Q: The target is a 4Fe-4S Mo/W bis-MGD-type domain-containing protein from Bacillota.

Target sequence: MKKEIICIVCPIGCRILAEGTKEEITSIEGFTCGRGKEYGTQEFLHPVRILTSTVKVDGEDRLVPVRSDRPIPKELLMDCMAEIRKTVVKAPVNTYDVIIPDVCGCGANIVATGCV

Starting minibinder: SFEEKKEKFLRLIDSAGFLSKREKEEHKREVRRATSEDDLENFYDHMMDRYMPYLNQGFQEVFNFMMDLKDILQ

Here is the predicted structure of the unmutated complex.
Amino acid sequence: MKKEIICIVCPIGCRILAEGTKEEITSIEGFTCGRGKEYGTQEFLHPVRILTSTVKVDGEDRLVPVRSDRPIPKELLMDCMAEIRKTVVKAPVNTYDVIIPDVCGCGANIVATGCV
Amino acid sequence: SFEEKKEKFLRLIDSAGFLSKREKEEHKREVRRATSEDDLENFYDHMMDRYMPYLNQGFQEVFNFMMDLKDILQ
Repeated sequence: MKKEIICIVCPIGCRILAEGTKEEITSIEGFTCGRGKEYGTQEFLHPVRILTSTVKVDGEDRLVPVRSDRPIPKELLMDCMAEIRKTVVKAPVNTYDVIIPDVCGCGANIVATGCV
Repeated sequence: SFEEKKEKFLRLIDSAGFLSKREKEEHKREVRRATSEDDLENFYDHMMDRYMPYLNQGFQEVFNFMMDLKDILQ
């Protein structure tokens, strides 16, 4: 597996070229500092993303915005989105209420970012 | 098999209504260059990042496209 990763740690924006398996990197190049190497290593082995979406309000034509309260493993994002799409909430909903605890067992919660 | 997965990817791209003609040609070119399942996984990851704003807004066609790609990779 080969990946090109643009480092976001500093304004230089190094183009990192990483190779390996899902378990380990066999080659990593293009970084200019230790932070860039660490960033590229993490992005190659354990990519994570913050998820945002919406949920329906029961009996109403309204949506509540939601997000994950911590980064979610990228390989789980679509499963997490599927769970969110099945979810219907009842008003009232307050900002930061936990809508889905421990979504897909990944340790992140889906929380409201608006109110109804 | 790899070749079956590759062909299914090409068909999904070609039939995706939310993609412009230019986007379809670009994505098909990337898939055609693939030589392994790892390359197809990289394409899936690329598509997820590329269309993340649409996924975040709940666009059904984009969600279905990504789920179909994911299912093929299994």

A: All structures and binding outcomes here are computer predictions, not measurements.

Q: The first step changes the binder's glutamate 41 to arginine, aspartate 49 to asparagine and phenylalanine 63 to methionine. Is the result stronger or weaker?

A: Far weaker, by prediction. Originally, Glu41 forms a salt bridge with target Lys22, Asp49 pairs with target Arg49 and Lys74, and Phe63 rests against target Met78, Met81, Ala82 and Arg85. The variant has no reliable placement, so the effects of losing the charges and the ring cannot be separated.

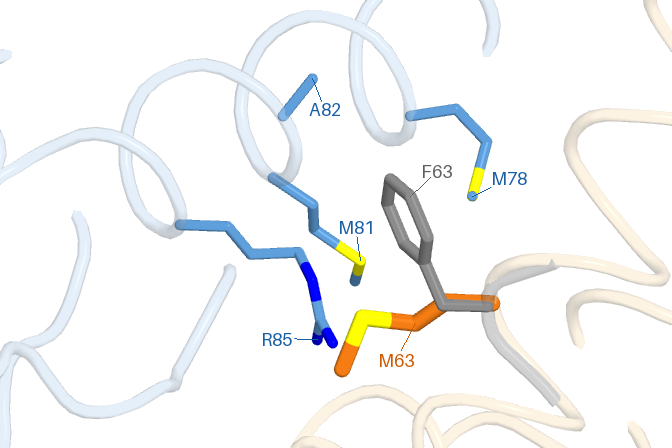
Phenylalanine 63 to methionine, overlaid on the earlier pose, with the old side chain gray, the new orange, and target Met78, Met81, Ala82 and Arg85 blue. The close-ups each come from a single predicted structure, whose polar contacts are dashed; only those that persist from model to model count as bonds in the text.

Q: How does aspartate 49 to serine change binding?

A: It sharply erodes predicted binding. Short, neutral serine loses the salt bridges to target Arg49 and Lys74, suggesting that this basic patch needs an acidic partner on helix 3.

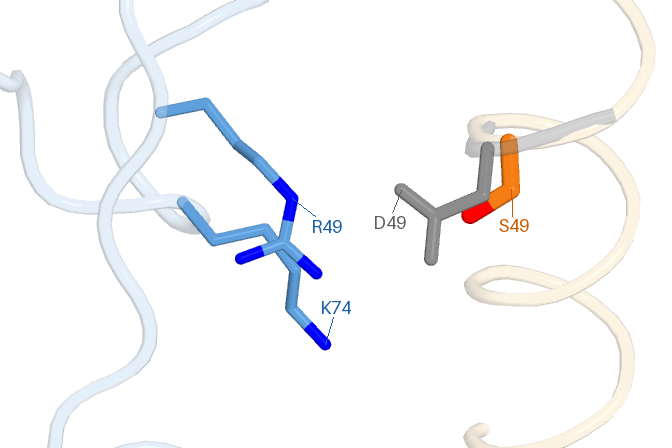
Aspartate 49 to serine, beside target Arg49 and Lys74.

Q: Should I expect methionine 52 to isoleucine to boost binding?

A: No, expect little change, and the mutation is not kept. This helix 3 methionine grazes target Leu77 and Met81, while isoleucine settles against target Arg49 and Leu77, apparently without net benefit.

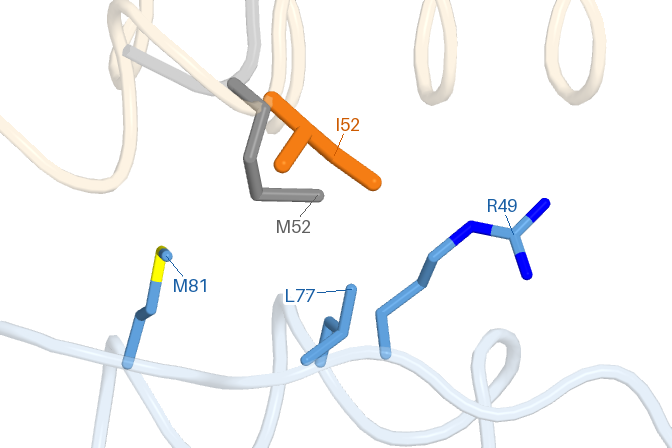
Methionine 52 to isoleucine, near target Arg49, Leu77 and Met81.

Q: Will methionine 66 to arginine let the binder engage more strongly?

A: No, much less strongly in the prediction. Met66, on helix 4, lies against target Met78. The variant cannot be placed confidently, plausibly because a charge suits that greasy contact poorly.

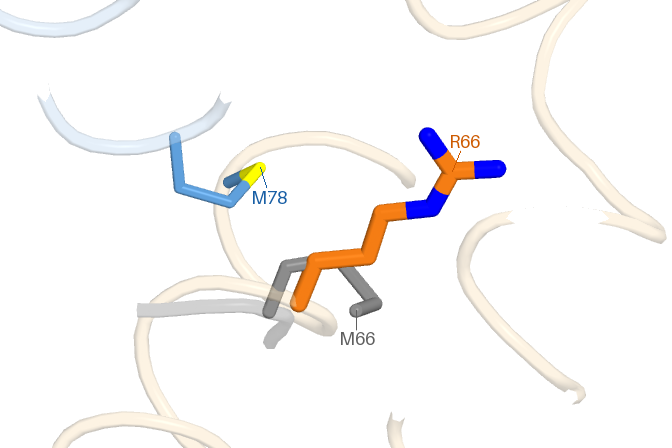
Methionine 66 to arginine, beside target Met78.

Q: Does combining aspartate 38 to glutamate, asparagine 42 to glutamate and asparagine 56 to glutamate compromise binding?

A: No, it is predicted to roughly match the current lead, which stays. Along helix 3, position 38 releases target Met1, while position 42 picks it up in place of a hydrogen bond to the target's Lys2 backbone. Glu56 preserves the hydrogen bond and packing with target Thr52.

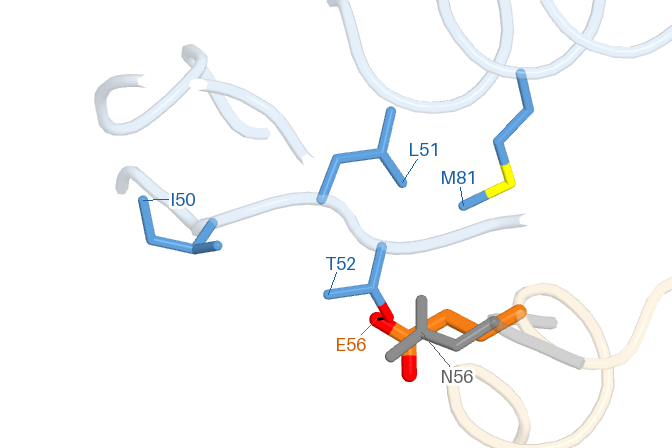
Asparagine 56 to glutamate, near target Ile50, Leu51, Thr52 and Met81.

Q: With aspartate 45 to tyrosine, aspartate 49 to tyrosine and phenylalanine 63 to threonine, does binding match, exceed or fall short of the current lead's?

A: Computed binding falls far short, with no dependable pose. The mutations remove the acids pairing with target Lys3, Arg49 and Lys74, plus the ring covering the target's Met78 patch. Any of these losses could contribute.

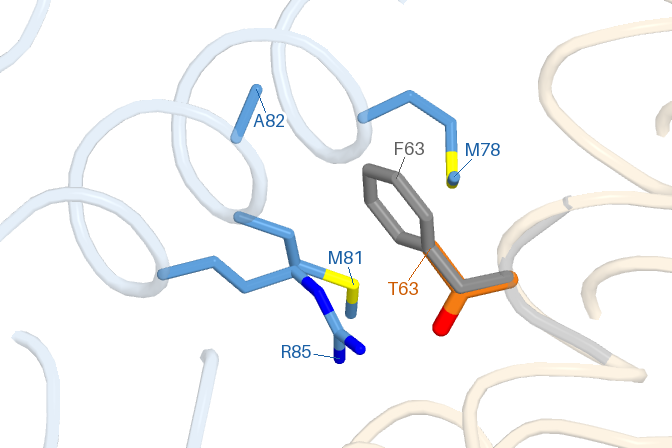
Phenylalanine 63 to threonine, overlaid on the earlier pose, with target Met78, Met81, Ala82 and Arg85.

Q: Would asparagine 56 to serine make a stronger or weaker binder?

A: Stronger, by prediction, and it becomes the current lead. Asparagine leans on target Thr52 and hydrogen-bonds to it. Serine keeps a bond and adds another to that residue's backbone, probably because its compact hydroxyl fits close in.

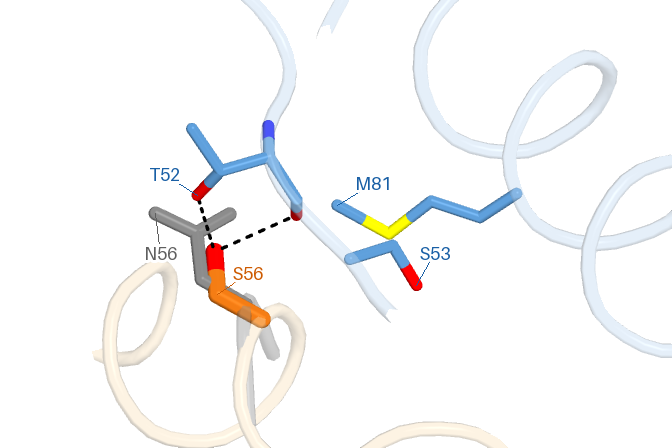
Asparagine 56 to serine, near target Thr52, Ser53 and Met81.

Q: What does tyrosine 44 to tryptophan do to binding?

A: It erodes modelled binding. The helix 3 tyrosine only brushes target Met78, whereas tryptophan presses against it. Binder Asp49 also ends up near target Glu43, and that repulsion may offset the added packing.

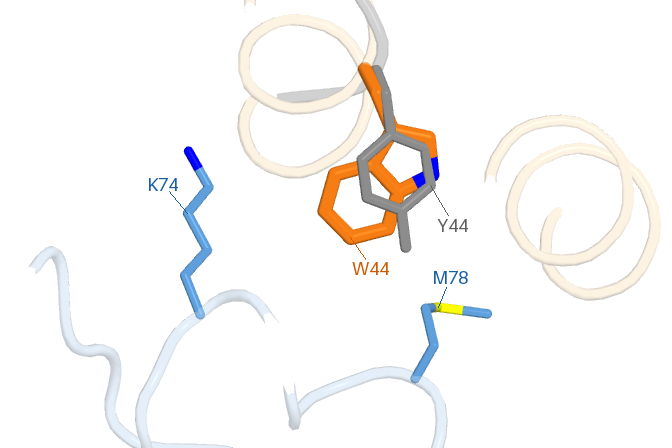
Tyrosine 44 to tryptophan, beside target Lys74 and Met78.

Q: Should I expect a boost from aspartate 38 to glutamate, tyrosine 44 to histidine and aspartate 49 to tryptophan?

A: No, expect a steep decline. No trustworthy pose emerges. Losing Asp49's salt bridges is a likely contributor, given the serine result there, but this step does not isolate it.

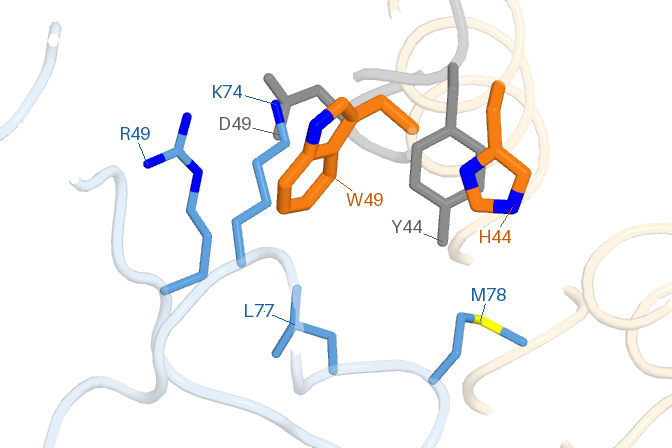
Aspartate 49 to tryptophan and tyrosine 44 to histidine, with target Arg49, Lys74, Leu77 and Met78.

Q: Will aspartate 38 to isoleucine, methionine 48 to tyrosine and serine 56 to tyrosine tighten engagement?

A: No, it is predicted to be far weaker. Ile38 still touches target Met1. On helix 3, Tyr48 keeps target Leu77 and Met78 but loses Lys74, and Tyr56 meets target Thr52 without serine's hydrogen bonds. The rings may be too bulky.

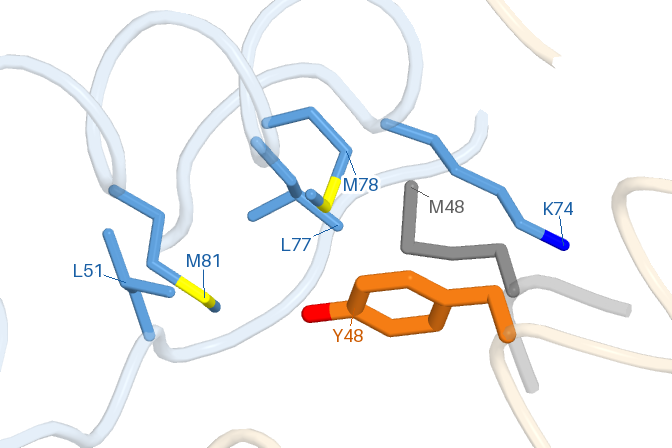
Methionine 48 to tyrosine, near target Lys74, Leu77 and Met78.

Q: Does serine 56 to histidine compromise binding?

A: Yes, predicted binding drops. Histidine touches and hydrogen-bonds to target Thr52 but lacks the bond to its backbone, supporting the idea that serine's advantage lies in making both.

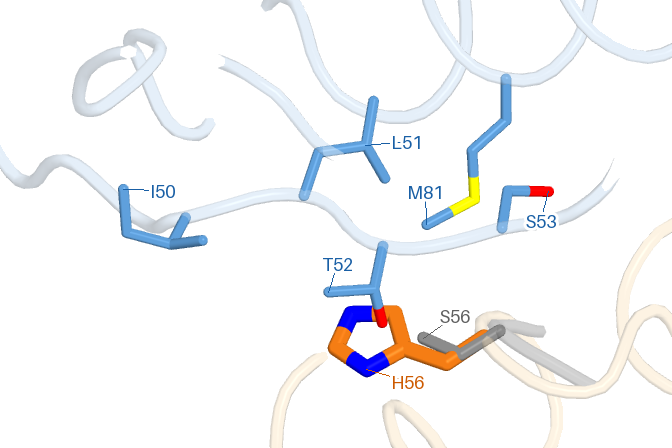
Serine 56 to histidine, near target Thr52, Ser53 and Met81.

Q: Does glutamate 26 to arginine retain, exceed or fall short of the current lead's binding?

A: It retains it in the prediction and is not carried forward. This helix 2 position makes no lasting target contact with either charge, which probably explains the tolerance.

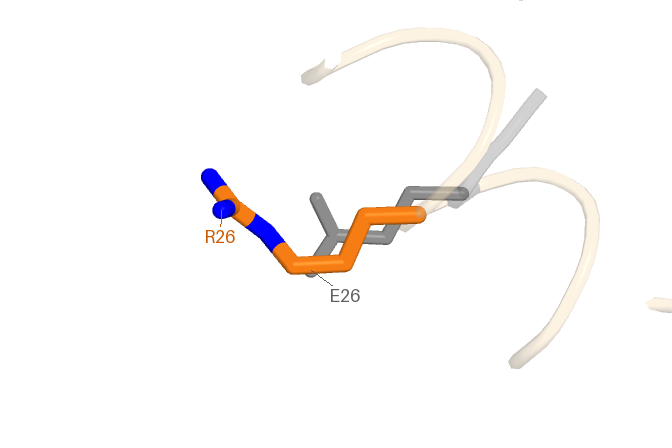
Glutamate 26 to arginine, with no target residue close enough to draw.

Q: Take tyrosine 44 to phenylalanine, glutamine 60 to arginine and lysine 70 to alanine. Stronger or weaker?

A: Much weaker, as modelled. Phe44 still skims target Met78. On helix 4, Arg60 replaces a hydrogen bond to target Arg85 with likely repulsion from target Lys56 and Arg85. Ala70 gives up a salt bridge to target Asp79 and packing against Met78. The binder also shifts, and no single mutation can be blamed.

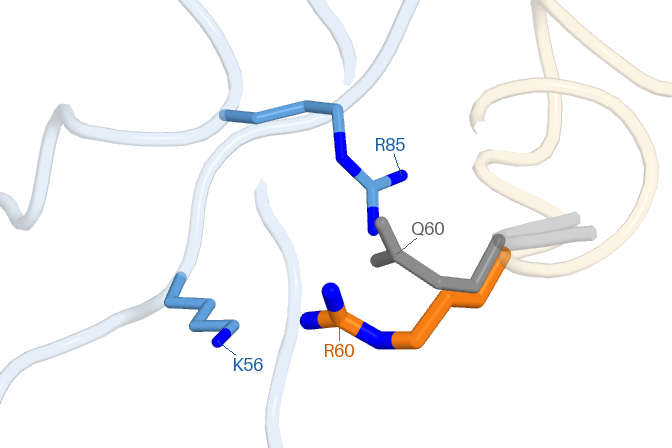
Glutamine 60 to arginine, beside target Lys56 and Arg85.

Q: How do glutamine 60 to arginine, phenylalanine 63 to leucine and methionine 66 to alanine affect binding?

A: Together they severely erode predicted binding. The pose is uncertain, but they plausibly thin the hydrophobic cover over target Met78 while putting positive charge near target Arg85.

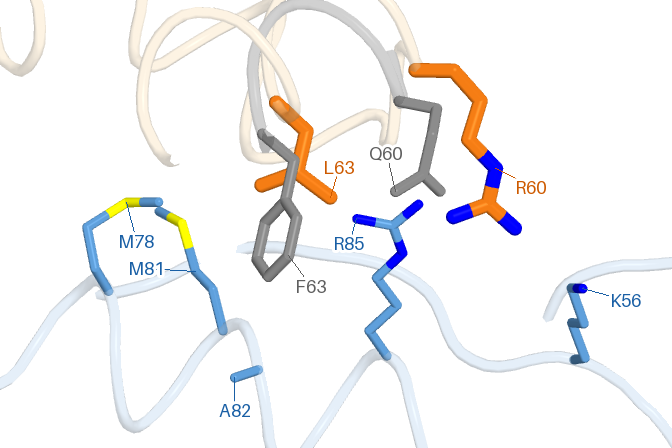
Phenylalanine 63 to leucine and glutamine 60 to arginine, with target Lys56, Met78, Met81, Ala82 and Arg85.

Q: Is a boost likely from glutamate 41 to valine, asparagine 42 to aspartate and methionine 48 to phenylalanine?

A: No, expect a decline. Val41 loses the salt bridge to target Lys22. Asp42 gains one with target Lys3, but binder Asp45 loses its own. Phe48, like tyrosine earlier, lets go of target Lys74. Their individual costs are unclear.

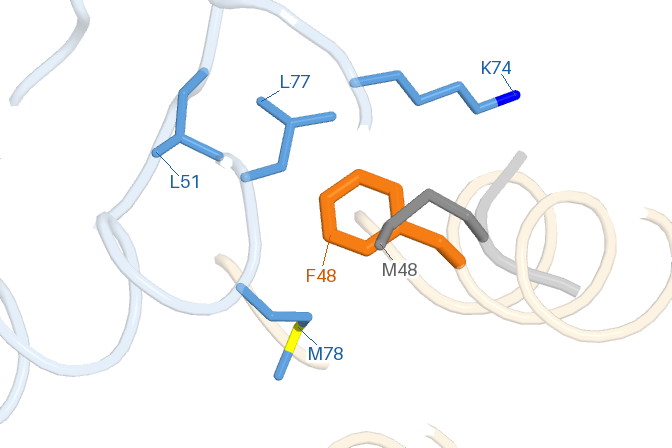
Methionine 48 to phenylalanine, near target Leu51, Lys74, Leu77 and Met78.

Q: Will aspartate 45 to lysine let the binder hold on more strongly?

A: No, far less strongly, by prediction. Asp45, on helix 3, pairs with target Lys3, and its backbone hydrogen-bonds to target Lys74. The variant finds no convincing pose, probably because the new lysine repels both.

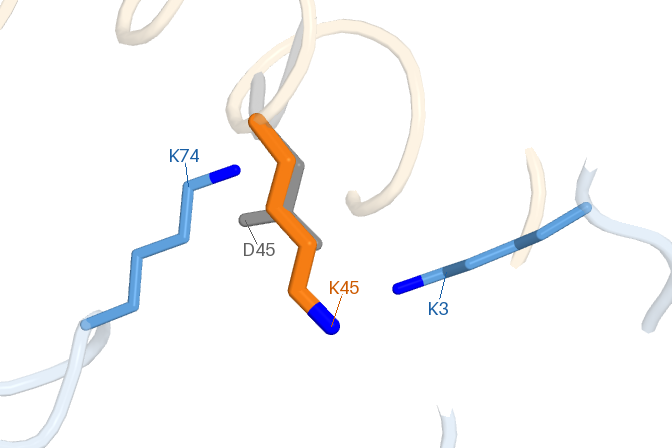
Aspartate 45 to lysine, overlaid on the earlier pose, with target Lys3 and Lys74.

Q: Does asparagine 42 to histidine compromise binding?

A: Yes, computed binding weakens. In the current lead, Asn42 rests against target Lys3, while histidine finds no stable partner. Binder Asp38 also loses target Met1, and Asp45 its bridge to target Lys3, suggesting that the ring unsettles this edge.

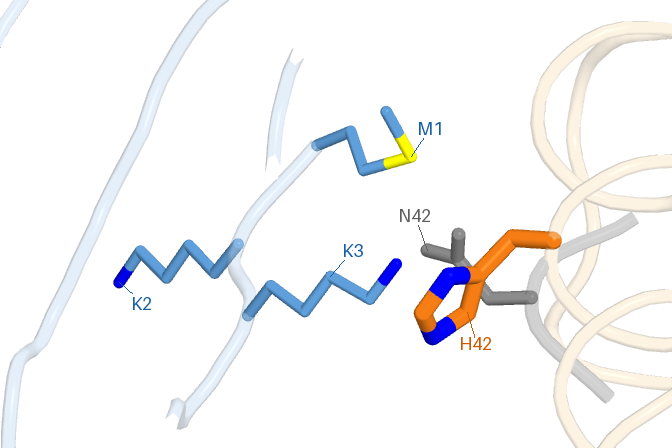
Asparagine 42 to histidine, near target Met1, Lys2 and Lys3.

Q: With aspartate 45 to tyrosine, serine 56 to asparagine and lysine 70 to tyrosine, does the variant match, exceed or trail the current lead?

A: It is predicted to trail far behind, with no reliable placement. It removes the charged partners of target Lys3 and Asp79 and undoes the favorable serine, all plausible costs.

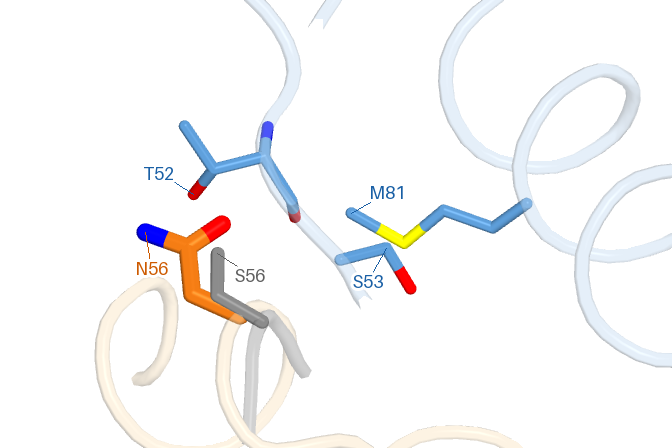
Serine 56 to asparagine, overlaid on the earlier pose, with target Thr52, Ser53 and Met81.

Q: Would glutamate 25 to arginine, methionine 48 to leucine and phenylalanine 59 to serine give a stronger or weaker binder?

A: Stronger, by prediction, and all three are kept. Leu48 preserves methionine's contacts with target Lys74, Leu77 and Met78. Loop residue Ser59 just reaches target Arg85, where phenylalanine has no lasting contact, and position 25 on helix 2 stays unengaged. These contacts do not clearly explain the gain or single out a mutation.

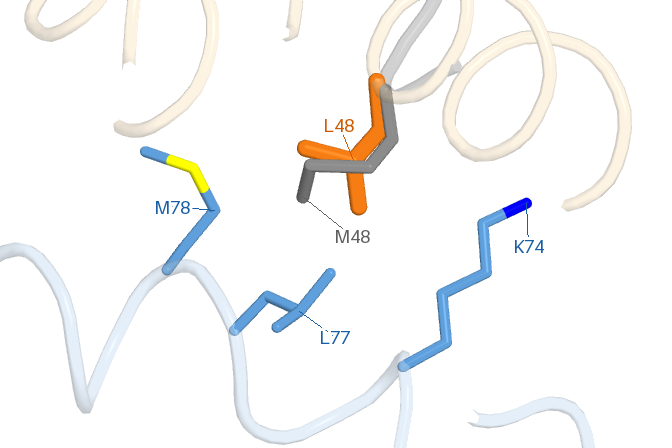
Methionine 48 to leucine, beside target Lys74, Leu77 and Met78.

Q: Which design is best overall?

A: The one carrying Arg25, Leu48, Ser56 and Ser59. It has a confidently modelled interface and is predicted to bind far better than the start.

Final sequence: SFEEKKEKFLRLIDSAGFLSKREKREHKREVRRATSEDDLENFYDHMLDRYMPYLSQGSQEVFNFMMDLKDILQ

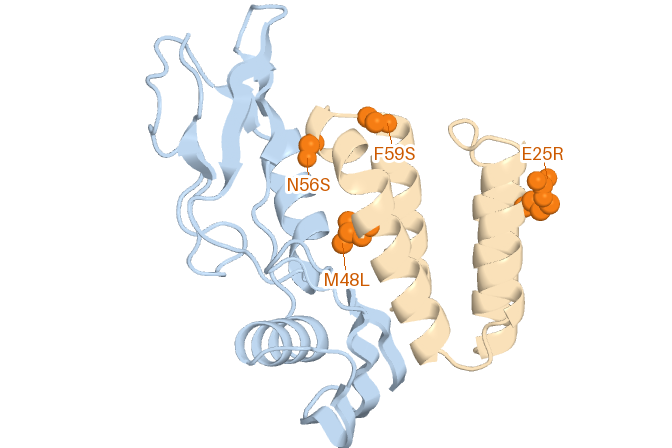
The final complex, with the target pale blue, the binder pale orange and side chains that differ from the start as orange spheres.

Q: What does this target want from a binder?

A: The predictions favor acids on helix 3 facing the target's basic residues: Asp45 for Lys3, Asp49 for Arg49 and Lys74, and, less certainly, Glu41 for Lys22. They favor hydrophobic cover around target Met78, supplied by binder Leu48, Leu55, Phe63, Met66 and Met67. Position 56 does best with a small hydroxyl bonding to target Thr52. Alongside these, binder Gln60 and the Gly58 backbone hold target Arg85, and binder Lys70 pairs with target Asp79.

They disfavor losing the acid at binder position 49, positive charge at 45 or 66, histidine at 42 or 56, and tryptophan at 44. Aromatic rings at 48, arginine at 60 and replacements for Phe63 or Lys70 also look risky, though that evidence comes only from combined mutations.